# Designing a nanobody against a HEAT repeat protein

The target is a HEAT repeat domain-containing protein from Paenibacillaceae, possibly a single domain of it.

Target sequence: MSDLKPVNAQIMKLGSPDAGEAMGALQILKNQGEQVIPALLEQLNSADDSIRTMIVVVLGEMGHKAAGSAEQVAALLLENNEQLRMASALTLTRMGMESISSLQKLLHADNRKACFWAAWAMSFLDPGQVDDSAIECLRQHREQPDSPIEAFAAEEALAKVLARKIQS

Starting nanobody, numbered sequentially along its chain: QVQLVESGGGLVQAGGTLKLSCAASGSISFFNIMAWYRQAPGKQRELVASITSIGGTNYADSVKGRFTISKDNAENTLYLRMNSLKPEDTAVYYCKAENTWLKGGLAYWGQGTQVTVSS

Backbone model:
């Protein structure tokens, strides 16, 4: 990083109440690529949850280029913030196959929401890795969802996992 | 500052197909909810279909099985594919995009595109 002040200022703009400014910051940070990832991860530890969620979105926009961040993003599934969980799960799918090892660690977590979103993300990356206990986690969230979004996500993930098992 | 521009409307015969597009001025990953609404003459604007950042979709009962919402993050575009069109689908179709992650929530509308279905 040539100058930390401009990068940190752009990261803080992700939380701007002015949508043009926030969207602009997302585009600028995405275009700067891998070199801003250390600053993004540093702010992920200290910023408020709205900005943290937007940082996760930026990492997802970088896709495979941000795959080295998979462990840090997966840890966010354990936090008590549903918007952050959903953004993190989606970003892990966009990071690609590098996310699989981090997701596997969470499939059997005591935290039901982390298990659910990890299983959901795994269903897109490698549905064969979603074992019977993770399938039960998905099924429980289908039957007793906290939101229509969660109900849909559970159905989608189960369809992918069960289709994969039928192939054998 | 945020612009959503709809296209793909027009006149089509009943039973026909149209594909609507909504091009955003920036990354649609900024929005966790995008939707199509429509407003027929003399009626209130109604939800047609919605899609979330995680891909979850919802459809009005009147269009289920005929319409498909999708998005392309690389092209920053939301789509509505409309099959088996009926005269009652005639309306101005509006794109809506929302960010509910940020404080206060943000919602933006396009200016609309006319769809006319003749019998």
């Amino acid at each position: 990083m040539s100058d930390l002040k401009p990068v940190n200022a752009q990261i803080m703009k992700l939380g701007s109440p002015d949508a043009g400014e926030a969207m602009g910051a997302l585009q600028i940070l995405k275009n700067q690529g891998e070199q801003v990832i250390p600053a993004l991860l540093e702010q992920l530890n200290s910023a408020d949850d709205s900005i943290r969620t937007m940082i996760v979105v930026v990492l997802g926009e970088m896709g495979h280029k941000a795959a080295g961040s998979a462990e840090q993003v997966a840890a966010l599934l354990l936090e008590n913030n549903e918007q952050l969980r959903m953004a993190s799960a989606l970003t892990l799918t966009r990071m690609g196959m590098e996310s699989i090892s981090s997701l596997q660690k969470l499939l059997h977590a005591d935290n039901r929401k982390a298990c659910f979103w990890a299983a959901w993300a795994m269903s897109f990356l490698d549905p064969g890795q979603v074992d019977d206990s993770a399938i039960e986690c998905l099924r429980q969230h289908r039957e007793q969802p906290d939101s229509p979004i969660e109900a849909f996500a559970a159905e989608e993930a189960l369809a992918k996992v069960l289709a994969r098992k039928i192939q054998s | 500052q945020v612009q959503l521009v709809e296209s793909g409307g027009g006149l089509v015969q009943a039973g026909g197909t149209l594909k609507l597009s909504c091009a955003a001025s920036g990354s649609i990953s900024f929005f966790n909810i995008m939707a199509w609404y429509r407003q027929a003459p003399g009626k209130q604007r109604e939800l047609v279909a919605s899609i979330t950042s995680i891909g979850g979709t919802n459809y009005a009962d009147s269009v289920k099985g005929r319409f498909t919402i999708s998005k392309d993050n690389a092209e920053n575009t939301l789509y509505l594919r409309m099959n088996s069109l009926k005269p009652e689908d005639t309306a101005v179709y509006y794109c809506k995009a929302e960010n509910t992650w940020l404080k206060g929530g943000l919602a933006y509308w396009g200016q609309g595109t006319q769809v006319t279905v003749s019998s």

Structures and outcomes here are computed rather than measured, with each effect resting on how a model scores the predicted interface.

## CDR1 and the end of CDR3

What does the binder's CDR1 mutation N32K do? It is predicted to destabilize the complex severely. N32 only grazes target Q83, yet with lysine the model finds no reliable binding pose. A longer, charged side chain may not fit here.

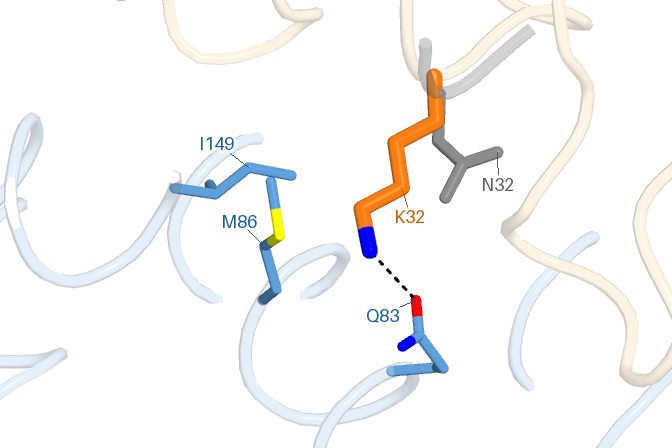
N32K near target Q83, M86 and I149, with the old side chain gray, the new one orange and target residues blue. Each close-up shows one of several predicted models, with close polar atoms joined by dashes; the text counts only contacts that most of the models share.

How does Y108T, at the end of CDR3, compare with the starting design? Predicted binding is stronger, and this mutant becomes the baseline. The tyrosine rests against target A19, whereas threonine makes no lasting contact with the target. The ring appears dispensable, though the contacts do not explain the gain.

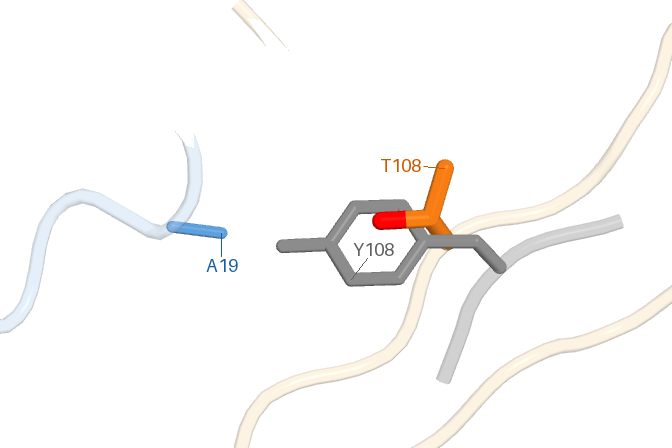
Y108T beside target A19.

What follows from S29Q in CDR1? The mutation is computed to be unfavorable. Serine hydrogen-bonds to target E61 and R94 and lies against E61. Glutamine keeps all of this and also leans on R94, but binder W101 loses its backbone hydrogen bond to target S50. The longer side chain may shift the binder at a cost elsewhere.

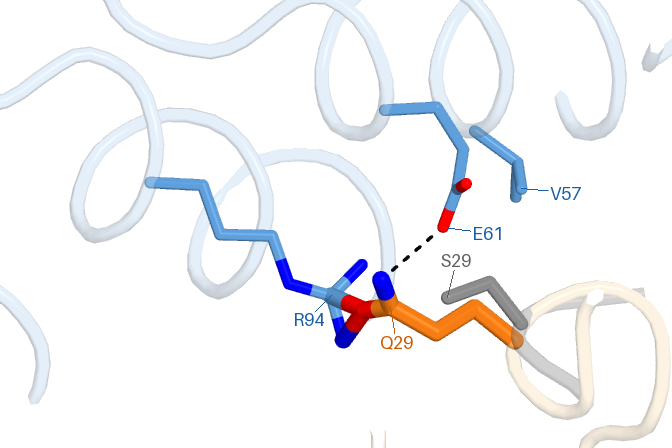
S29Q with target V57, E61 and R94.

## Across the three loops

How does S29V+I54W, spanning CDR1 and CDR2, fare? It is far inferior by the score. Valine still touches target E61 but cannot form serine's side-chain hydrogen bonds. W54 keeps isoleucine's contacts with target W117, W120 and I149, and adds hydrogen bonds to M86 and W120. Meanwhile, binder T52 leaves target I149, and binder W101 gains target A87 but loses its bonds to S50 and Q83. New contacts evidently need not repay lost ones, although neither mutation can be blamed alone.

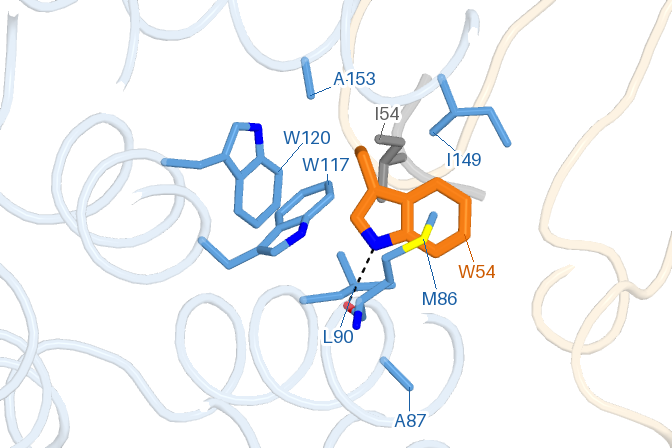
I54W among target M86, W117, W120 and I149.

What happens with T100I+K103Y in CDR3? Predicted binding is much weaker. In the baseline, T100 brushes target Q83 and K103 forms a salt bridge with target D48. The mutant has no dependable pose. Losing the charge pair or the threonine hydroxyl could be responsible.

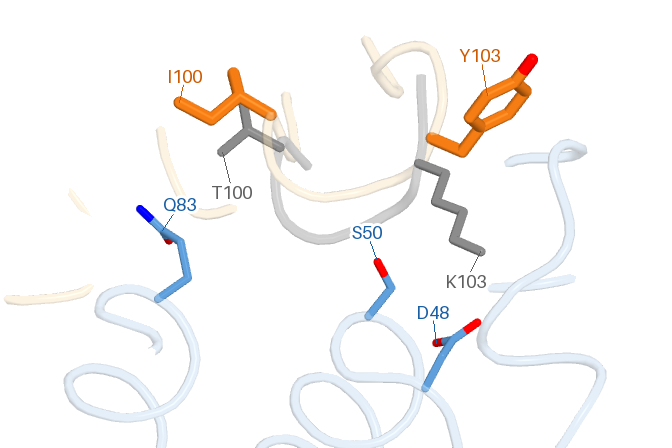
T100I+K103Y laid onto the baseline's pose, with target D48, S50 and Q83.

What is the effect of F30V+N32R in CDR1? The pair is computed to be strongly unfavorable, and the model cannot place the binder with confidence. F30 normally covers a hydrophobic patch of target A22, M23, L26 and M54, which valine is probably too small to fill. Arginine also repeats the long, positive side chain tried at position 32, so either change might suffice.

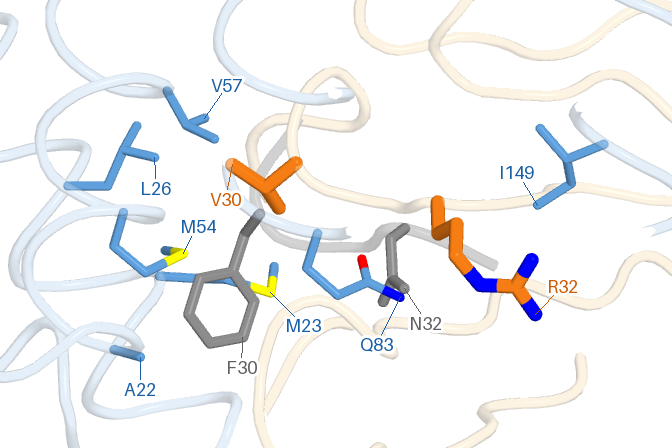
F30V+N32R with target A22, M23, L26, M54 and Q83.

## The central helices and their surroundings

How does F31W+W101Y, in CDR1 and CDR3, perform? It is predicted to stabilize the complex, and both mutations join the baseline. W31 sits against target M23, as phenylalanine does. Y101 retains tryptophan's packing with target T53, M54, V57 and Q83 and its backbone bond to S50, while giving up the hydrogen bond to Q83. Both sites stay aromatic and may simply fit better, but the credit cannot be divided.

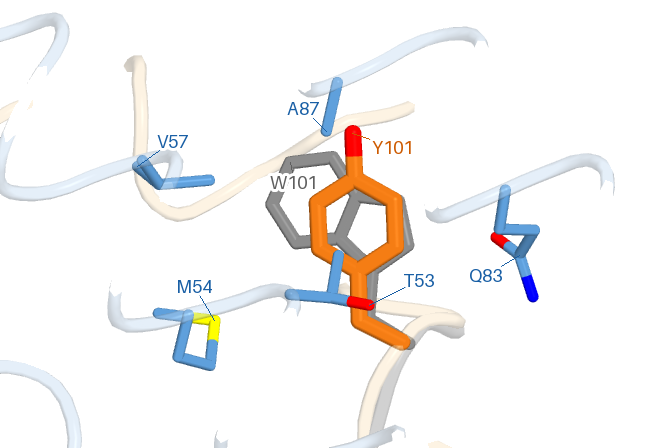
W101Y against target T53, M54, V57 and Q83.

What does G55W do in CDR2? Predicted binding becomes far weaker. Glycine just skims target F152, tryptophan finds no consistent partner, and binder S29 loses its bond to target R94. The loop may need glycine's flexibility or small size.

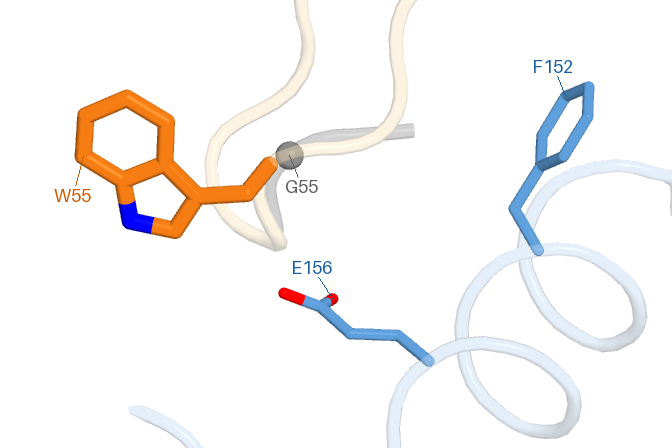
G55W near target F152 and E156.

Where does Y101S in CDR3 leave the design? This mutant is greatly inferior by the score. Serine touches target T53 and hydrogen-bonds to Q83, but the packing with M54, V57 and Q83 disappears, along with the backbone bond to S50. This suggests that a ring covering the helix surface is worth more than a bond to Q83.

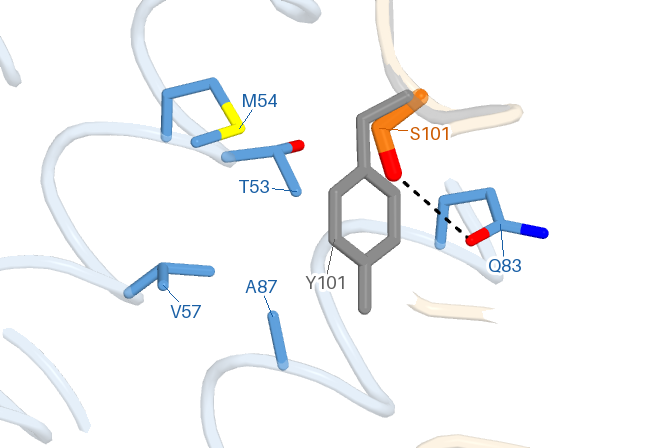
Y101S with target T53, M54, V57 and Q83.

And S53N+Y101R, in CDR2 and CDR3? It is predicted to destabilize the complex markedly. N53 settles against target L90, which serine hardly reaches. R101 keeps the backbone bond to target S50 and contacts with T53 and V57, but loses M54 and Q83. A flexible, charged chain is plausibly a poor substitute for the ring, though S53N may contribute.

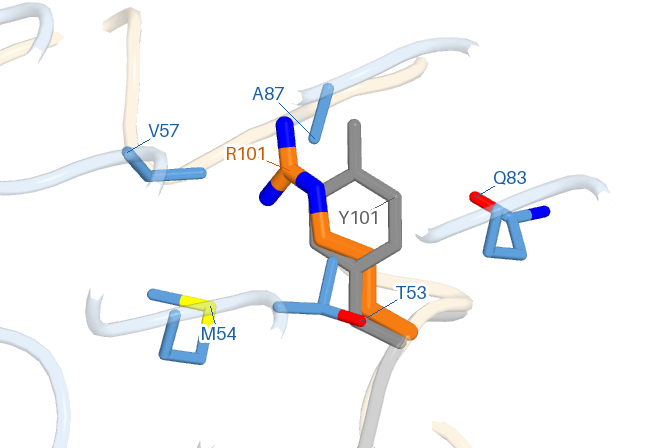
Y101R with target T53, M54, V57 and Q83.

What changes with L102H in CDR3? The mutation is computed to be roughly neutral, so the baseline keeps leucine. Leucine packs with target G15, S50 and M54, while histidine retains only G15 and hydrogen-bonds to the backbone of S16. Binder S29 also loses target R94, and binder Y101 loses target V57. The new polar contact may offset these losses.

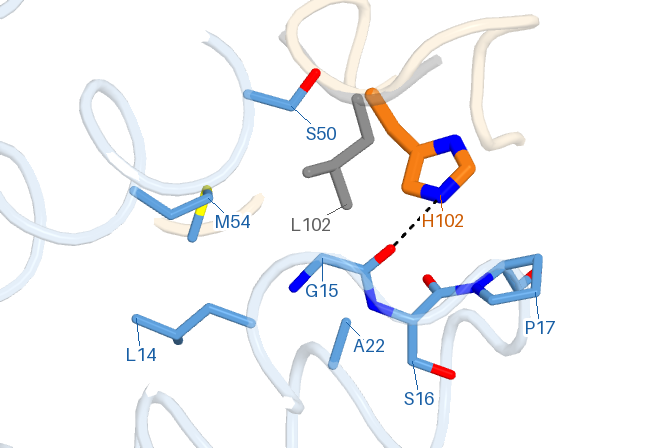
L102H near target G15, S16, S50 and M54.

## The flanks of the interface

What comes of G56Y in CDR2? It is superior by the score and is carried forward. Glycine scarcely meets target F152, whereas tyrosine lies against P148, I149 and F152. These nonpolar side chains suit an aromatic ring, so the gain probably comes from burying more of their surface. Neighboring glycines, here binder G55 and G56, can respond very differently to a large side chain.

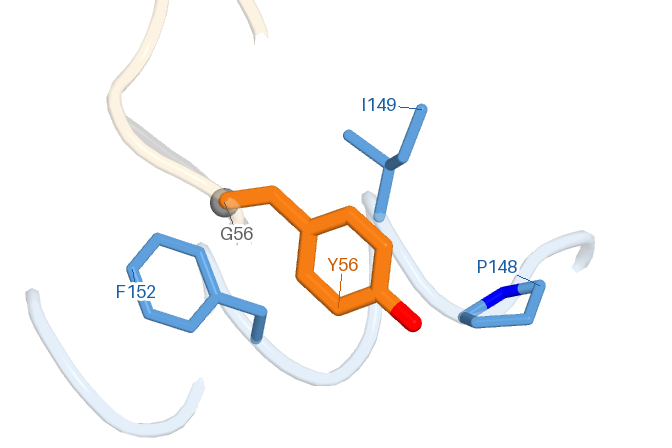
G56Y with target P148, I149 and F152.

How does S29P in CDR1 compare with this baseline? Predicted binding is weaker. Proline stays in touch with target E61 but loses the hydrogen bonds to E61 and R94. It has neither a hydroxyl nor a backbone NH to offer this charged pair, which likely accounts for the drop.

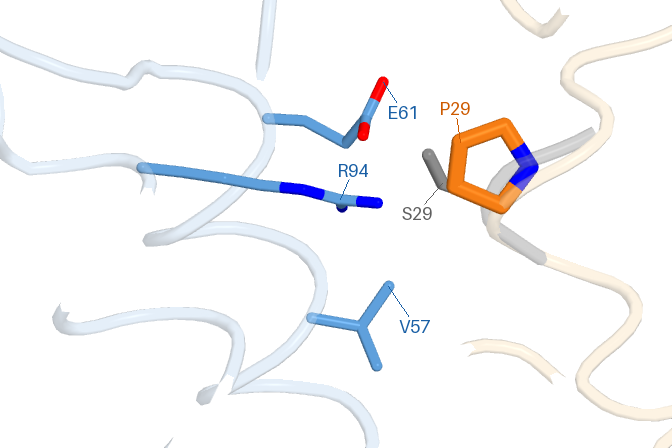
S29P with target V57, E61 and R94.

What about S29I at the same site? It is computed to be unfavorable. Isoleucine packs broadly with target V57, G60, E61, L90 and R94 and bonds to E61 through its backbone, but the hydrogen bond to R94 is gone. Binder G26, S27 and I28 gain contacts with target Q27, M23 and E61 respectively, while binder V2 leaves target A19. The loop appears to rearrange without benefit. Taken together, the substitutions at position 29 suggest a need for a side chain that is both small and polar.

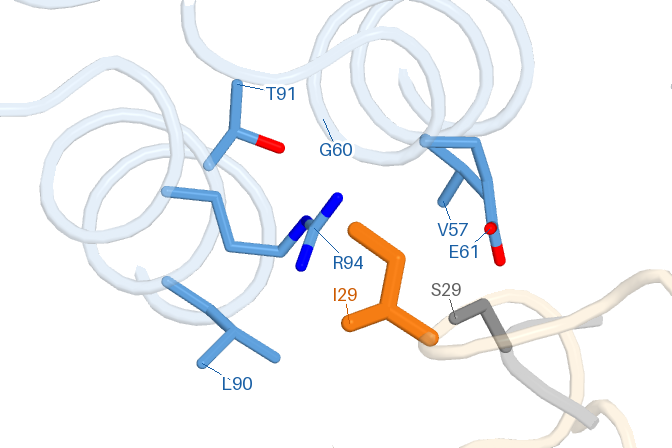
S29I among target V57, G60, E61, L90 and R94.

How does W31M+T100L, in CDR1 and CDR3, turn out? It is predicted to destabilize the complex greatly, leaving no trustworthy pose. In the baseline, W31 rests on target M23, and T100 now hydrogen-bonds to target Q83 through both backbone and side chain. Leucine cannot supply the side-chain bond, and methionine lacks a ring. Both mutants with a hydrophobic residue at position 100 lose their pose, but each carries a second mutation, so the cause remains uncertain.

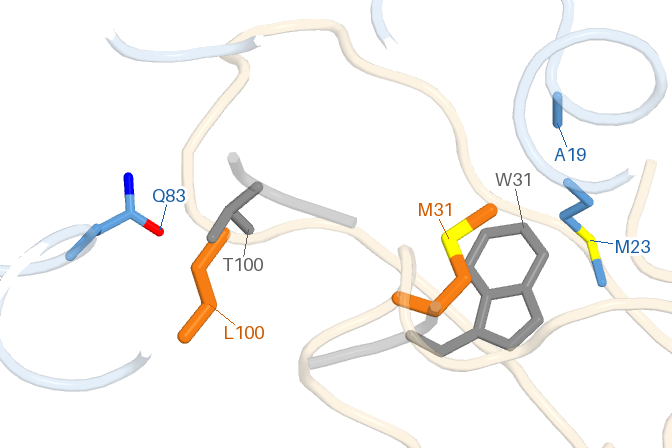
W31M+T100L laid onto the baseline's pose, with target A19, M23 and Q83.

What does G26L+S53Y, in CDR1 and CDR2, produce? Predicted binding is much weaker. The original residues lie at the edge of contact with target M23 and L90, respectively. L26 now packs on M23, and Y53 packs on target M86, A87 and L90, bonding to the A87 backbone. Binder W31 gains target A19, but binder I54 loses target W117. The added bulk may displace the loops, though the contacts alone do not explain so large a loss.

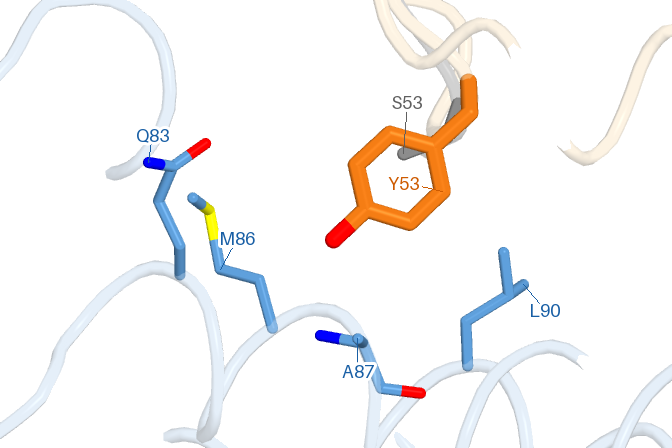
S53Y with target Q83, M86, A87 and L90.

## The interface as a whole

The best design carries F31W+G56Y+W101Y+Y108T, and its predicted binding is far stronger than that of the start, with a confidently modelled interface.

Final sequence: QVQLVESGGGLVQAGGTLKLSCAASGSISFWNIMAWYRQAPGKQRELVASITSIGYTNYADSVKGRFTISKDNAENTLYLRMNSLKPEDTAVYYCKAENTYLKGGLATWGQGTQVTVSS

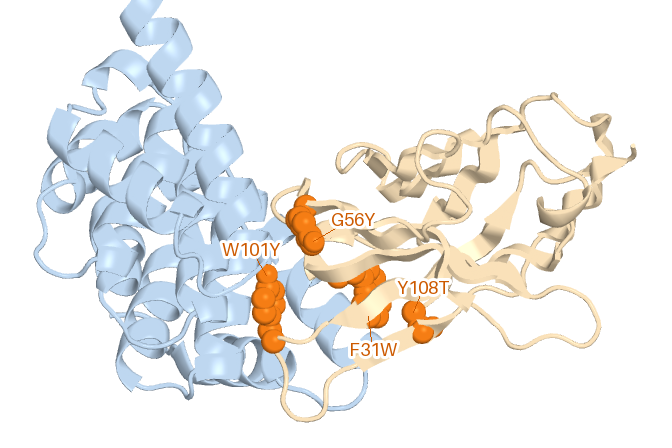
The whole final complex, with the target pale blue, the binder pale orange and the side chains that differ from the start as orange spheres.

The predictions favor aromatic side chains on the target's nonpolar surfaces. Binder Y101 covers target T53, M54, V57 and Q83, binder F30 and W31 surround target M23, and binder Y56 covers target P148, I149 and F152. Binder I54 adds hydrophobic packing with target W117, W120 and I149, while V2 and L106 meet target A19. Binder position 102 accepts leucine or histidine, and position 108 does better with threonine than tyrosine.

At the polar sites, the modelled interface uses small hydroxyl side chains: binder S29 for target E61 and R94, S27 for E61, and T100 for Q83. The predictions argue against replacing binder S29, putting lysine at 32 or tryptophan at 55, and shrinking the ring at 101 to serine. On the less certain evidence of paired mutations, they also favor keeping binder G26, F30, S53, I54, T100 and K103.